Design review of a minibinder against a bacterial peroxiredoxin

Target, a bacterial peroxiredoxin: MAENNPDGLNDSLSSYKQNINPVVKTSLVWQRDLIFTGSTPQGYEIEFDANAQWGCKPTESLLLSLAGCMGIDIMTILTKMRLKIASFRIETKGERNEQPPQYYKTVEMVMHIAGKNLDPVKVERAIALSRNKYCSVFNSLRPDLVLNIRFVLEDKDLSGDEKV

Starting minibinder: GPTREQIRRAIREVQRAILEEEGIEVSEAEIDAKVEFAADIFEAMQDPDYELPVNENGEVVLTEEQLEDVENFLMPFRR

Modelled complex:
Amino acid sequence: MAENNPDGLNDSLSSYKQNINPVVKTSLVWQRDLIFTGSTPQGYEIEFDANAQWGCKPTESLLLSLAGCMGIDIMTILTKMRLKIASFRIETKGERNEQPPQYYKTVEMVMHIAGKNLDPVKVERAIALSRNKYCSVFNSLRPDLVLNIRFVLEDKDLSGDEKV
Amino acid sequence: GPTREQIRRAIREVQRAILEEEGIEVSEAEIDAKVEFAADIFEAMQDPDYELPVNENGEVVLTEEQLEDVENFLMPFRR
Repeated sequence: MAENNPDGLNDSLSSYKQNINPVVKTSLVWQRDLIFTGSTPQGYEIEFDANAQWGCKPTESLLLSLAGCMGIDIMTILTKMRLKIASFRIETKGERNEQPPQYYKTVEMVMHIAGKNLDPVKVERAIALSRNKYCSVFNSLRPDLVLNIRFVLEDKDLSGDEKV
Repeated sequence: GPTREQIRRAIREVQRAILEEEGIEVSEAEIDAKVEFAADIFEAMQDPDYELPVNENGEVVLTEEQLEDVENFLMPFRR
């Protein structure tokens, strides 16, 4: 017999407690030259390098952080909507100010989503929820940053028979 | 269709039942945040083929499938 029913209760309790600590901490350690190693409390690492030889540039990691945050939101929302996603890819392109500080003025995203019977209206709604409310990374950036999002849907319903 | 507040009320009733059955206490702010997220998803799902029934008392009455959806909205993302 399974250990007991409390395992199910403990799982539910853990779910409701996931947002207990709003404080996020990271560390960054200089290695050599212009190379730094960042780490999270969970032990994941990222390498930064000003010359992009031994790690990414911080400006690149900003774009990846933005795309990652939105991608996680959108995947979560679409899955909860019972949409079946086969693949999901985000391309980003950022245009920076020509003079220092060279902050991002415009970011363009193209989201490639493949799945079965994807409803573009529901996909658009999921994107809007992330952009306007749930994406903490986007909402932490400059308010004057122009973010343009497009999506491309691919239908992967291989069971579709044209003769039906 | 139902108002946003009617949707919130229905979701809050499901959430209360879960918390009471499991004996869990959480802050009111956390309760409200989860209800808002679930309501956002519910509204985003609406179309002619997925509507929320409302009874003669103006209350949203969830089908078994919709009850399962609300429970899923209130929980973290599953693998």

All structures and outcomes here are computed predictions, and none has been tested in the laboratory.

Step 1. Incorporating I24V+F37I+A44R into the starting design is predicted to reduce affinity sharply. In the starting design, binder Ile24 rests against target Leu13, while Phe37 on the binder's second helix lies against target Ile77, Lys80 and Tyr134. Further along that helix, Ala44 touches target Arg125 and forms a backbone hydrogen bond with it. The variant has no reliable placement on the target, so its contacts cannot be read. An arginine at 44 would plausibly crowd and repel target Arg125, and the other two substitutions remove hydrophobic surface, but their effects cannot be separated. The starting design remains the current lead.

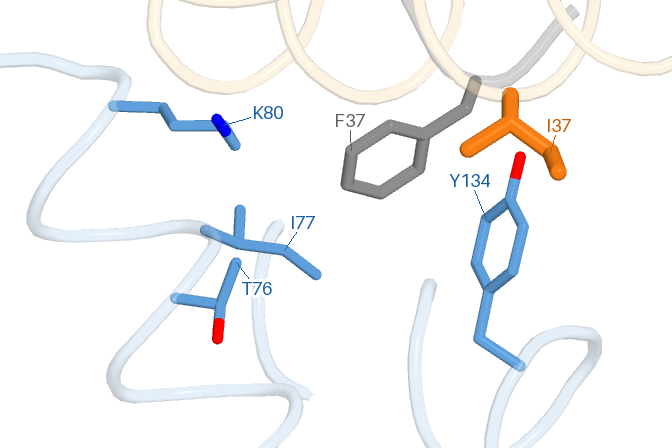
F37I near target Ile77, Lys80 and Tyr134, with the variant laid onto the earlier pose; close-ups show the old side chain in gray, the new one in orange and target residues in blue. Each close-up shows one of several predicted models, with close polar atoms joined by dashes; only those that persist from model to model count as bonds in the text.

Step 2. For binding to the target, D40Q+D69H+F77M is predicted to be strongly detrimental. Binder Asp40, on the second helix, normally forms a salt bridge with target Lys133, hydrogen-bonds to Tyr134 and sits against Leu129 and Tyr134. Asp69, on the binder's third helix, pairs with target Arg82, and Phe77 in the binder's tail covers target Thr76 and Thr79. Again no dependable complex emerges. The likeliest explanation is the removal of negative charges that face basic target residues, although the methionine may contribute. The substitutions are dropped.

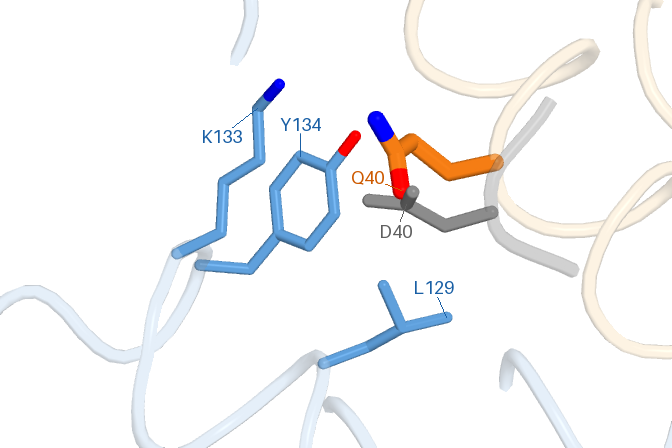
D40Q beside target Leu129, Lys133 and Tyr134.

Step 3. If T3S+R8E+F73I were made, predicted binding would be improved. Binder positions 3 and 8, near the N-terminus, have no lasting contact with the target before or after. On the third helix, Phe73 leans on target Lys80, whereas Ile73 makes a backbone hydrogen bond to it. The binder shifts, bringing its Glu36 against target Lys133, its Ile41 against target Ile77, and its Glu68 into a backbone hydrogen bond with target Arg82. Binder Val26 leaves target Tyr16, binder Phe37 leaves target Lys80, and binder Asp47 moves away from the like charge of target Asp119. The smaller residue at 73 may let the helices settle differently, and R8E may suit the basic site by making the binder more negative. All three substitutions are carried forward in the current lead.

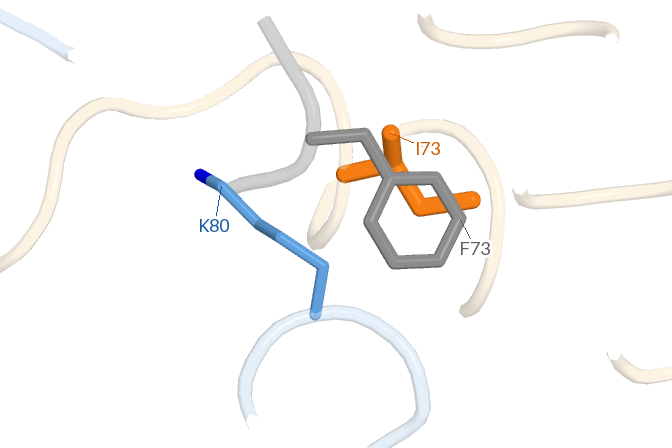
F73I next to target Lys80.

Step 4. Incorporating K34L+E36G+F37T is expected to reduce affinity. All three positions lie on the binder's second helix. Leu34 keeps the contact that Lys34 has with target Tyr16. Gly36 gives up the salt bridge and packing between Glu36 and target Lys133, and only grazes target Tyr134. Thr37 still touches Tyr134 and adds a hydrogen bond to it, but no longer reaches target Ile77 as Phe37 does. In the shifted complex, that hydrogen bond apparently fails to repay the lost charge pair and hydrophobic cover. Glycine and threonine may also weaken the helix. The current lead stands.

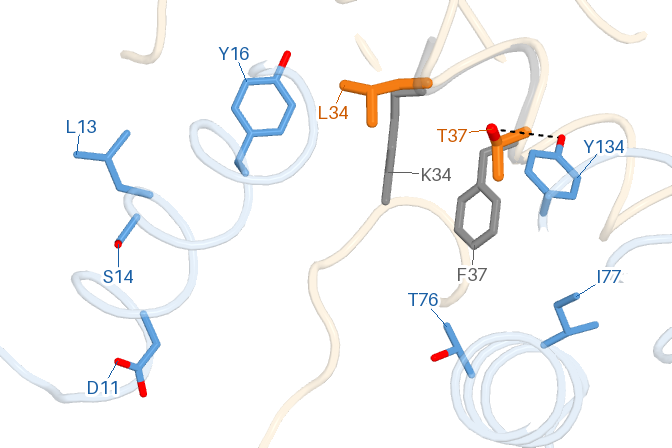
F37T and K34L with target Tyr16, Ile77 and Tyr134 among the surrounding residues.

Step 5. For binding to the target, E30D+A44S+L74R is computed to be highly detrimental. On the binder's second helix, the shorter Asp30 loses the contact Glu30 has with target Tyr16. Ser44 preserves the interactions of Ala44 with target Arg125 and also touches target Met81. Binder position 74, on the third helix, has no stable target contact as either leucine or arginine. Yet the binder moves, and its residues 68, 72 and 73 lose their hydrogen bonds to target Arg82 and Lys80, despite salt bridges gained with target Lys122 and Arg82. One possibility is that Leu74 supports the binder's own fold and arginine unsettles the third helix. None of these substitutions is kept.

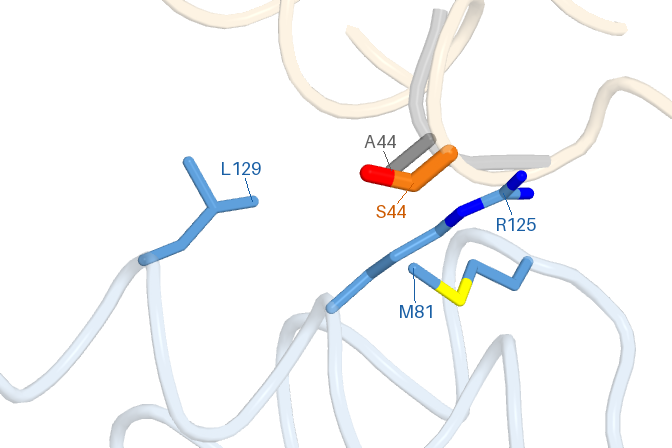
A44S among target Met81, Arg125 and Leu129.

Step 6. If A44S+F77L+R79N were made, predicted binding would be essentially untouched. Binder Ser44 reproduces the packing and backbone hydrogen bond of Ala44 at target Arg125. In the binder's tail, Leu77 covers target Thr76, Thr79 and Lys80 just as Phe77 does, and position 79 stays free of the target. Binder Phe37 and Ile73 pick up contact with target Lys80, to no evident net gain. Serine seems acceptable at 44, which points toward E30D or L74R as the source of the loss in step 5. The current lead is retained.

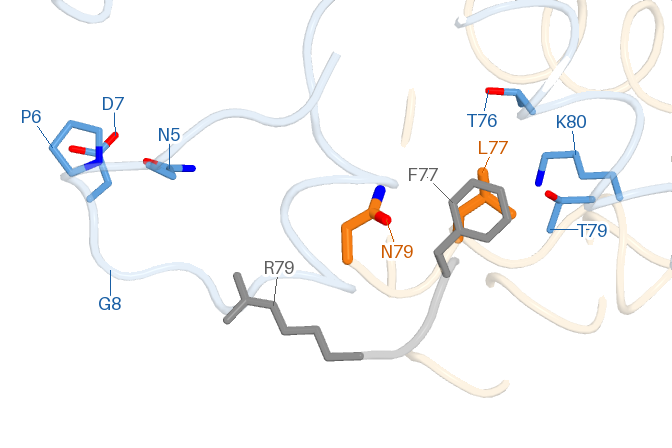
F77L and R79N with target Thr76, Thr79, Lys80 and the stretch from Asn5 to Gly8.

Step 7. Incorporating Q15N+E36L+I73V is predicted to reduce affinity. Binder position 15, on the first helix, engages the target in neither form, and Val73 keeps the backbone hydrogen bond to target Lys80. The clearest change is at binder position 36, where leucine loses the glutamate's salt bridge and packing with target Lys133 and merely brushes Tyr134. Binder Phe77 also slips off target Lys80 as Phe37 moves onto it. Together with step 4, this suggests that the acid at 36 matters and that a hydrophobic side chain cannot stand in for it. The variant is set aside.

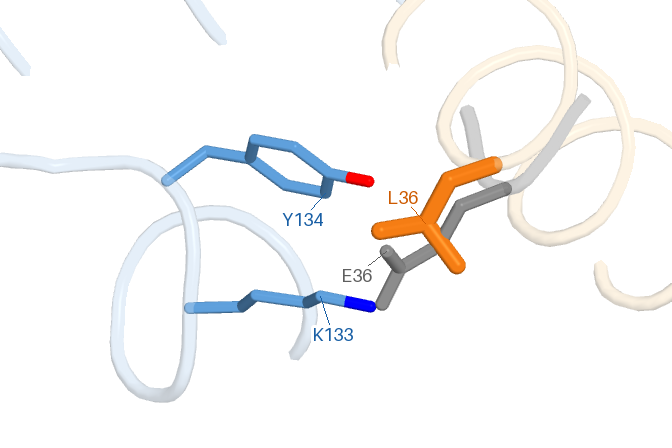
E36L near target Lys133 and Tyr134.

Step 8. For binding to the target, E30Q+Q46N+F77L is expected to be roughly neutral. Binder Gln30 leaves target Tyr16 and lightly touches Asn19. In the loop after the binder's second helix, Asn46 retains the backbone hydrogen bond to target Arg125, an interaction that needs no particular side chain. Binder Leu77 again matches the contacts of Phe77, and Phe37 and Ile73 again gain contact with target Lys80. The Tyr16 contact at position 30 thus looks dispensable, making L74R the stronger, though unproven, suspect in step 5. The current lead does not change.

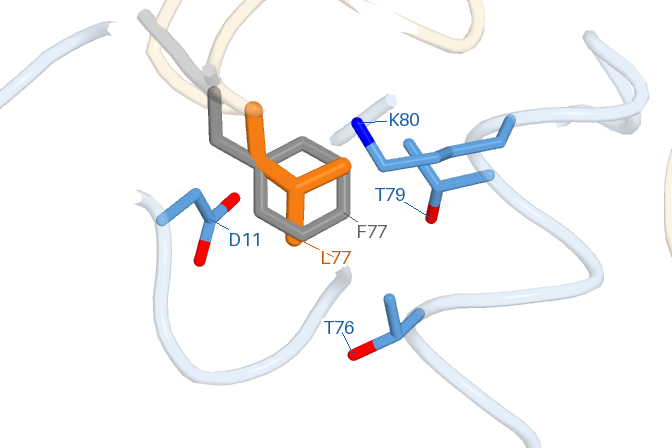
F77L by target Thr76, Thr79 and Lys80, with the old binder laid onto the new pose.

Step 9. If Q15L+D69Y+F77E were made, modelled binding would be compromised. Binder position 15 stays clear of the target. Tyr69 lies against target Arg82 and hydrogen-bonds to the backbone of Lys80, but the salt bridge made by Asp69 is gone, as is the backbone hydrogen bond from binder Glu68 to Arg82. In the tail, Glu77 only skims target Thr79 and Lys80, where Phe77 sits firmly. Losing the charge pair at Arg82 is a plausible cause, though this step alone cannot distinguish it from the looser tail. The substitutions are not adopted.

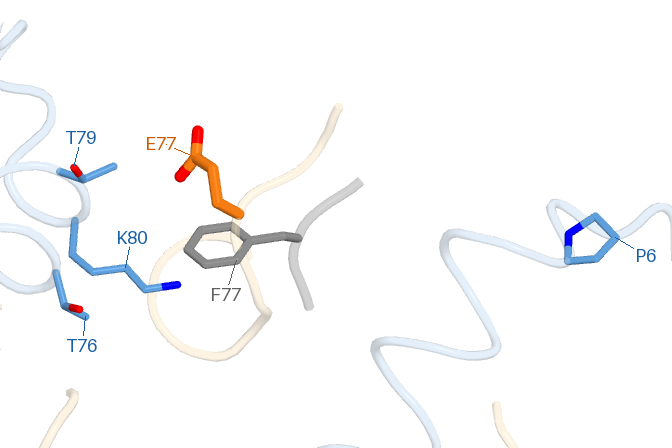
F77E near target Thr76, Thr79 and Lys80.

Step 10. Incorporating D40E+E68N+R78K is predicted to reduce affinity substantially. Binder Glu40 keeps the salt bridge to target Lys133 and the packing on Leu129 and Tyr134, but loses the hydrogen bond that Asp40 makes to Tyr134. Binder Asn68 maintains the backbone hydrogen bond to target Arg82 while removing a nearby negative charge, and tail position 78 has no regular target contact. The binder shifts, its Glu36 no longer rests on target Lys133, and its Phe77 leaves Lys80. The extra methylene at 40 may spoil a close fit, implying that length matters there as well as charge, but E68N could share the blame. The current lead holds.

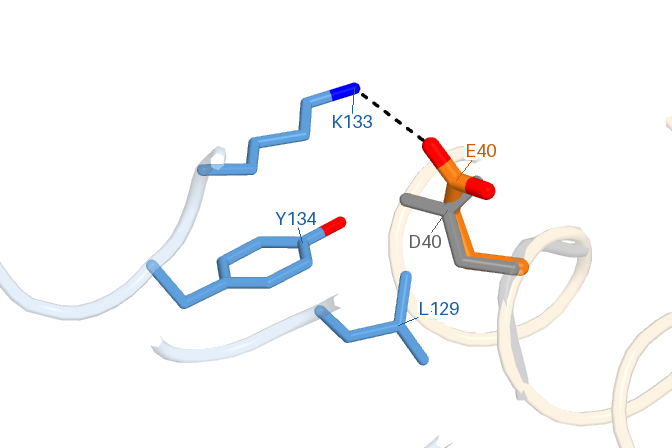
D40E beside target Leu129, Lys133 and Tyr134.

Step 11. For binding to the target, A44Q+Q46W+P76I is predicted to be severely detrimental. In the current lead, binder Ala44 and Gln46 both make backbone hydrogen bonds to target Arg125, and Pro76 in the tail only grazes target Leu9 and Lys80. The variant cannot be placed on the target with confidence. As in step 1, a long side chain at 44 accompanies the loss of a defined complex, whereas serine is tolerated, so space beside Arg125 is probably tight. The bulky tryptophan or the loss of proline's rigidity could also be responsible. The variant is discarded.

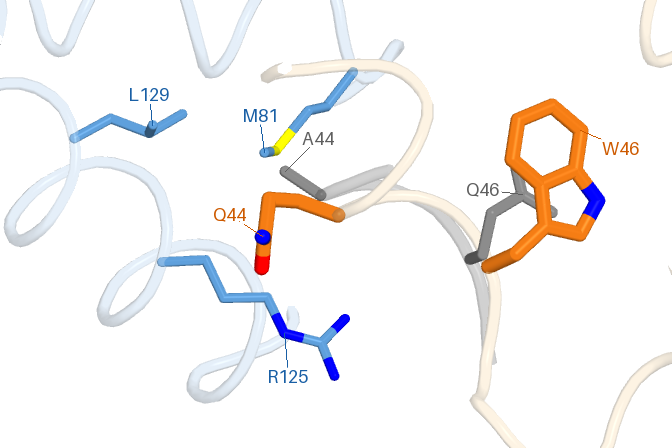
A44Q and Q46W near target Met81, Arg125 and Leu129.

Step 12. If N72F+M75E+F77E were made, computed binding would be improved. On the binder's third helix, Asn72 hydrogen-bonds to the backbone of target Lys80 and touches Arg82. Phe72 trades that bond for packing against both residues, whose long side chains offer good surfaces for an aromatic ring. Binder Glu75 keeps the backbone hydrogen bond that Met75 makes to Lys80, while Glu77 retains contact only with target Thr76. The binder shifts, and the added acids may complement this basic patch. Because F77E also appears in the weaker variant of step 9, its own effect is unclear, and no single substitution can take the credit. All three enter the current lead.

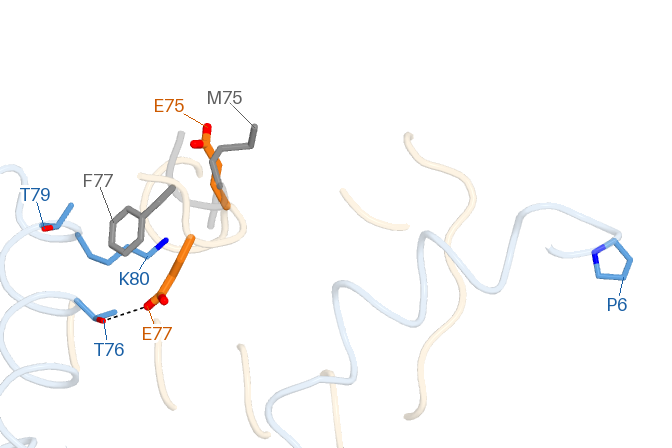
F77E and M75E near target Thr76, Thr79 and Lys80.

Step 13. Incorporating Q46E+E51Q+E68D is expected to reduce affinity. Binder Glu46 keeps the backbone hydrogen bond to target Arg125, Asp68 keeps the one to target Arg82, and loop position 51 remains out of steady contact. The binder moves and its Phe37 regains target Ile77. These contacts do not account for the decline, and the current lead stays in place.

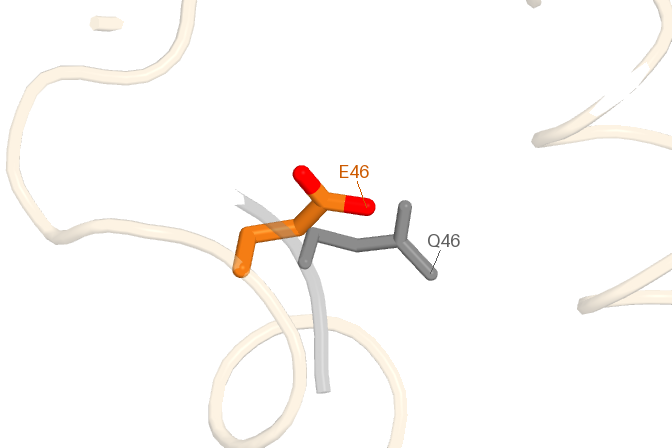
Q46E, with no target residue close enough to be drawn.

Step 14. For binding to the target, E21A+Q46E+L62F is modelled as detrimental. Binder position 21 on the first helix and position 62 in a loop make no sustained target contact in either form. Binder Glu46 again holds its backbone hydrogen bond to target Arg125, and in the shifted complex binder Phe72 adds one to target Lys80. The contacts again offer no explanation. Q46E is common to this step and the previous one, so it is suspect, although it is never tested alone. These substitutions are also left behind.

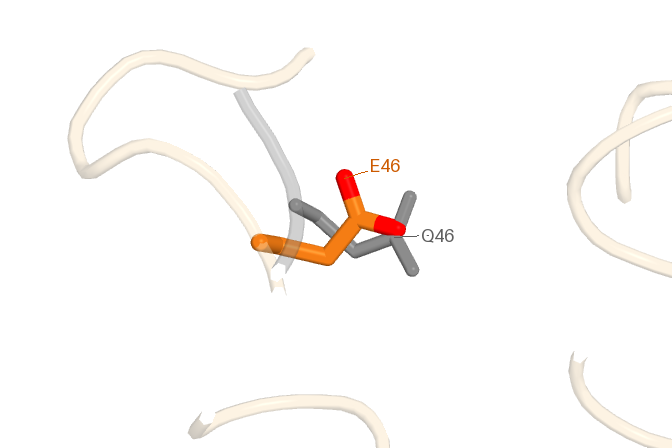
The binder around Q46E, where no target residue lies near enough to appear.

Step 15. If E22K+D69N+E77Q were made, predicted binding would be compromised. Binder position 22, on the first helix, has no persistent target contact, and Gln77 touches target Thr76 as Glu77 does. Binder Asn69 replaces the salt bridge to target Arg82 with a hydrogen bond. As the binder shifts, its Phe37 gains target Ile77 and its Phe72 gains a backbone hydrogen bond to Lys80. The weakened pairing with Arg82 is a likely cause, in line with steps 2 and 9, and all three substitutions make the binder less negative against a basic site. The current lead is kept.

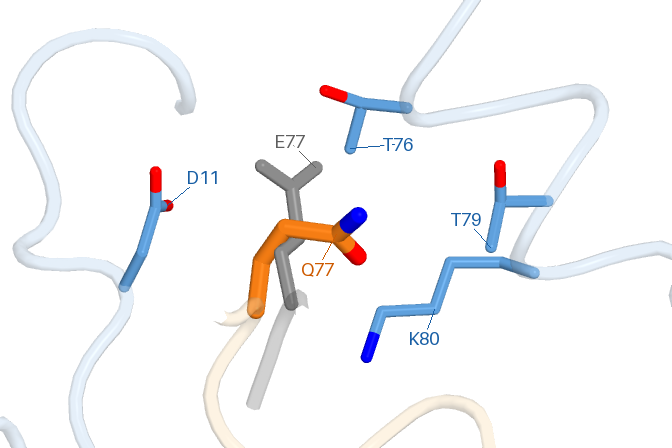
E77Q near target Thr76, Thr79 and Lys80.

The best design overall comes from step 12 and carries T3S+R8E+N72F+F73I+M75E+F77E. It is predicted to bind far better than the starting design, with a confidently modelled interface.

Final minibinder: GPSREQIERAIREVQRAILEEEGIEVSEAEIDAKVEFAADIFEAMQDPDYELPVNENGEVVLTEEQLEDVEFILEPERR

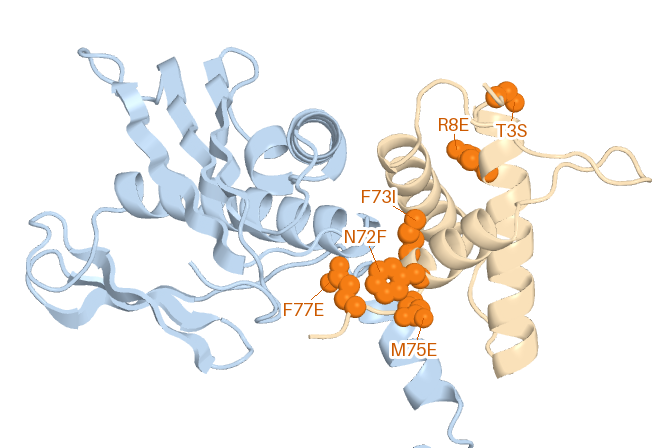
The whole final complex, with the target in pale blue, the binder in pale orange and side chains that differ from the start as orange spheres.

The predictions favor a binder that places acids against the target's basic residues and hydrophobic side chains between them. At target Lys133 and Tyr134, they favor binder Glu36 and the short Asp40 for salt bridges, with Phe37 covering the tyrosine. Binder Ile41 and Met45 supply nonpolar contact with target Ile77, Lys80 and Met81. Beside target Arg125, binder position 44 is best kept as small as alanine or serine, and position 46 as glutamine or asparagine. At target Lys80 and Arg82, the favored arrangement is binder Asp69 for the salt bridge, Phe72 for packing, and backbone hydrogen bonds from Glu68, Ile73 and Glu75. Binder position 77, by target Thr76, is more forgiving, with phenylalanine, leucine and glutamate all appearing in designs that hold up.

Since substitutions are always tested in groups, the cautions are inferences. The predictions argue against removing the acids at binder positions 36, 40 and 69, lengthening Asp40, shrinking Phe37, putting a long side chain at 44 or glutamate at 46, and placing arginine at 74. Added negative charge is not favored everywhere, and the acids with the best support are those that meet target Lys133 or Arg82 directly.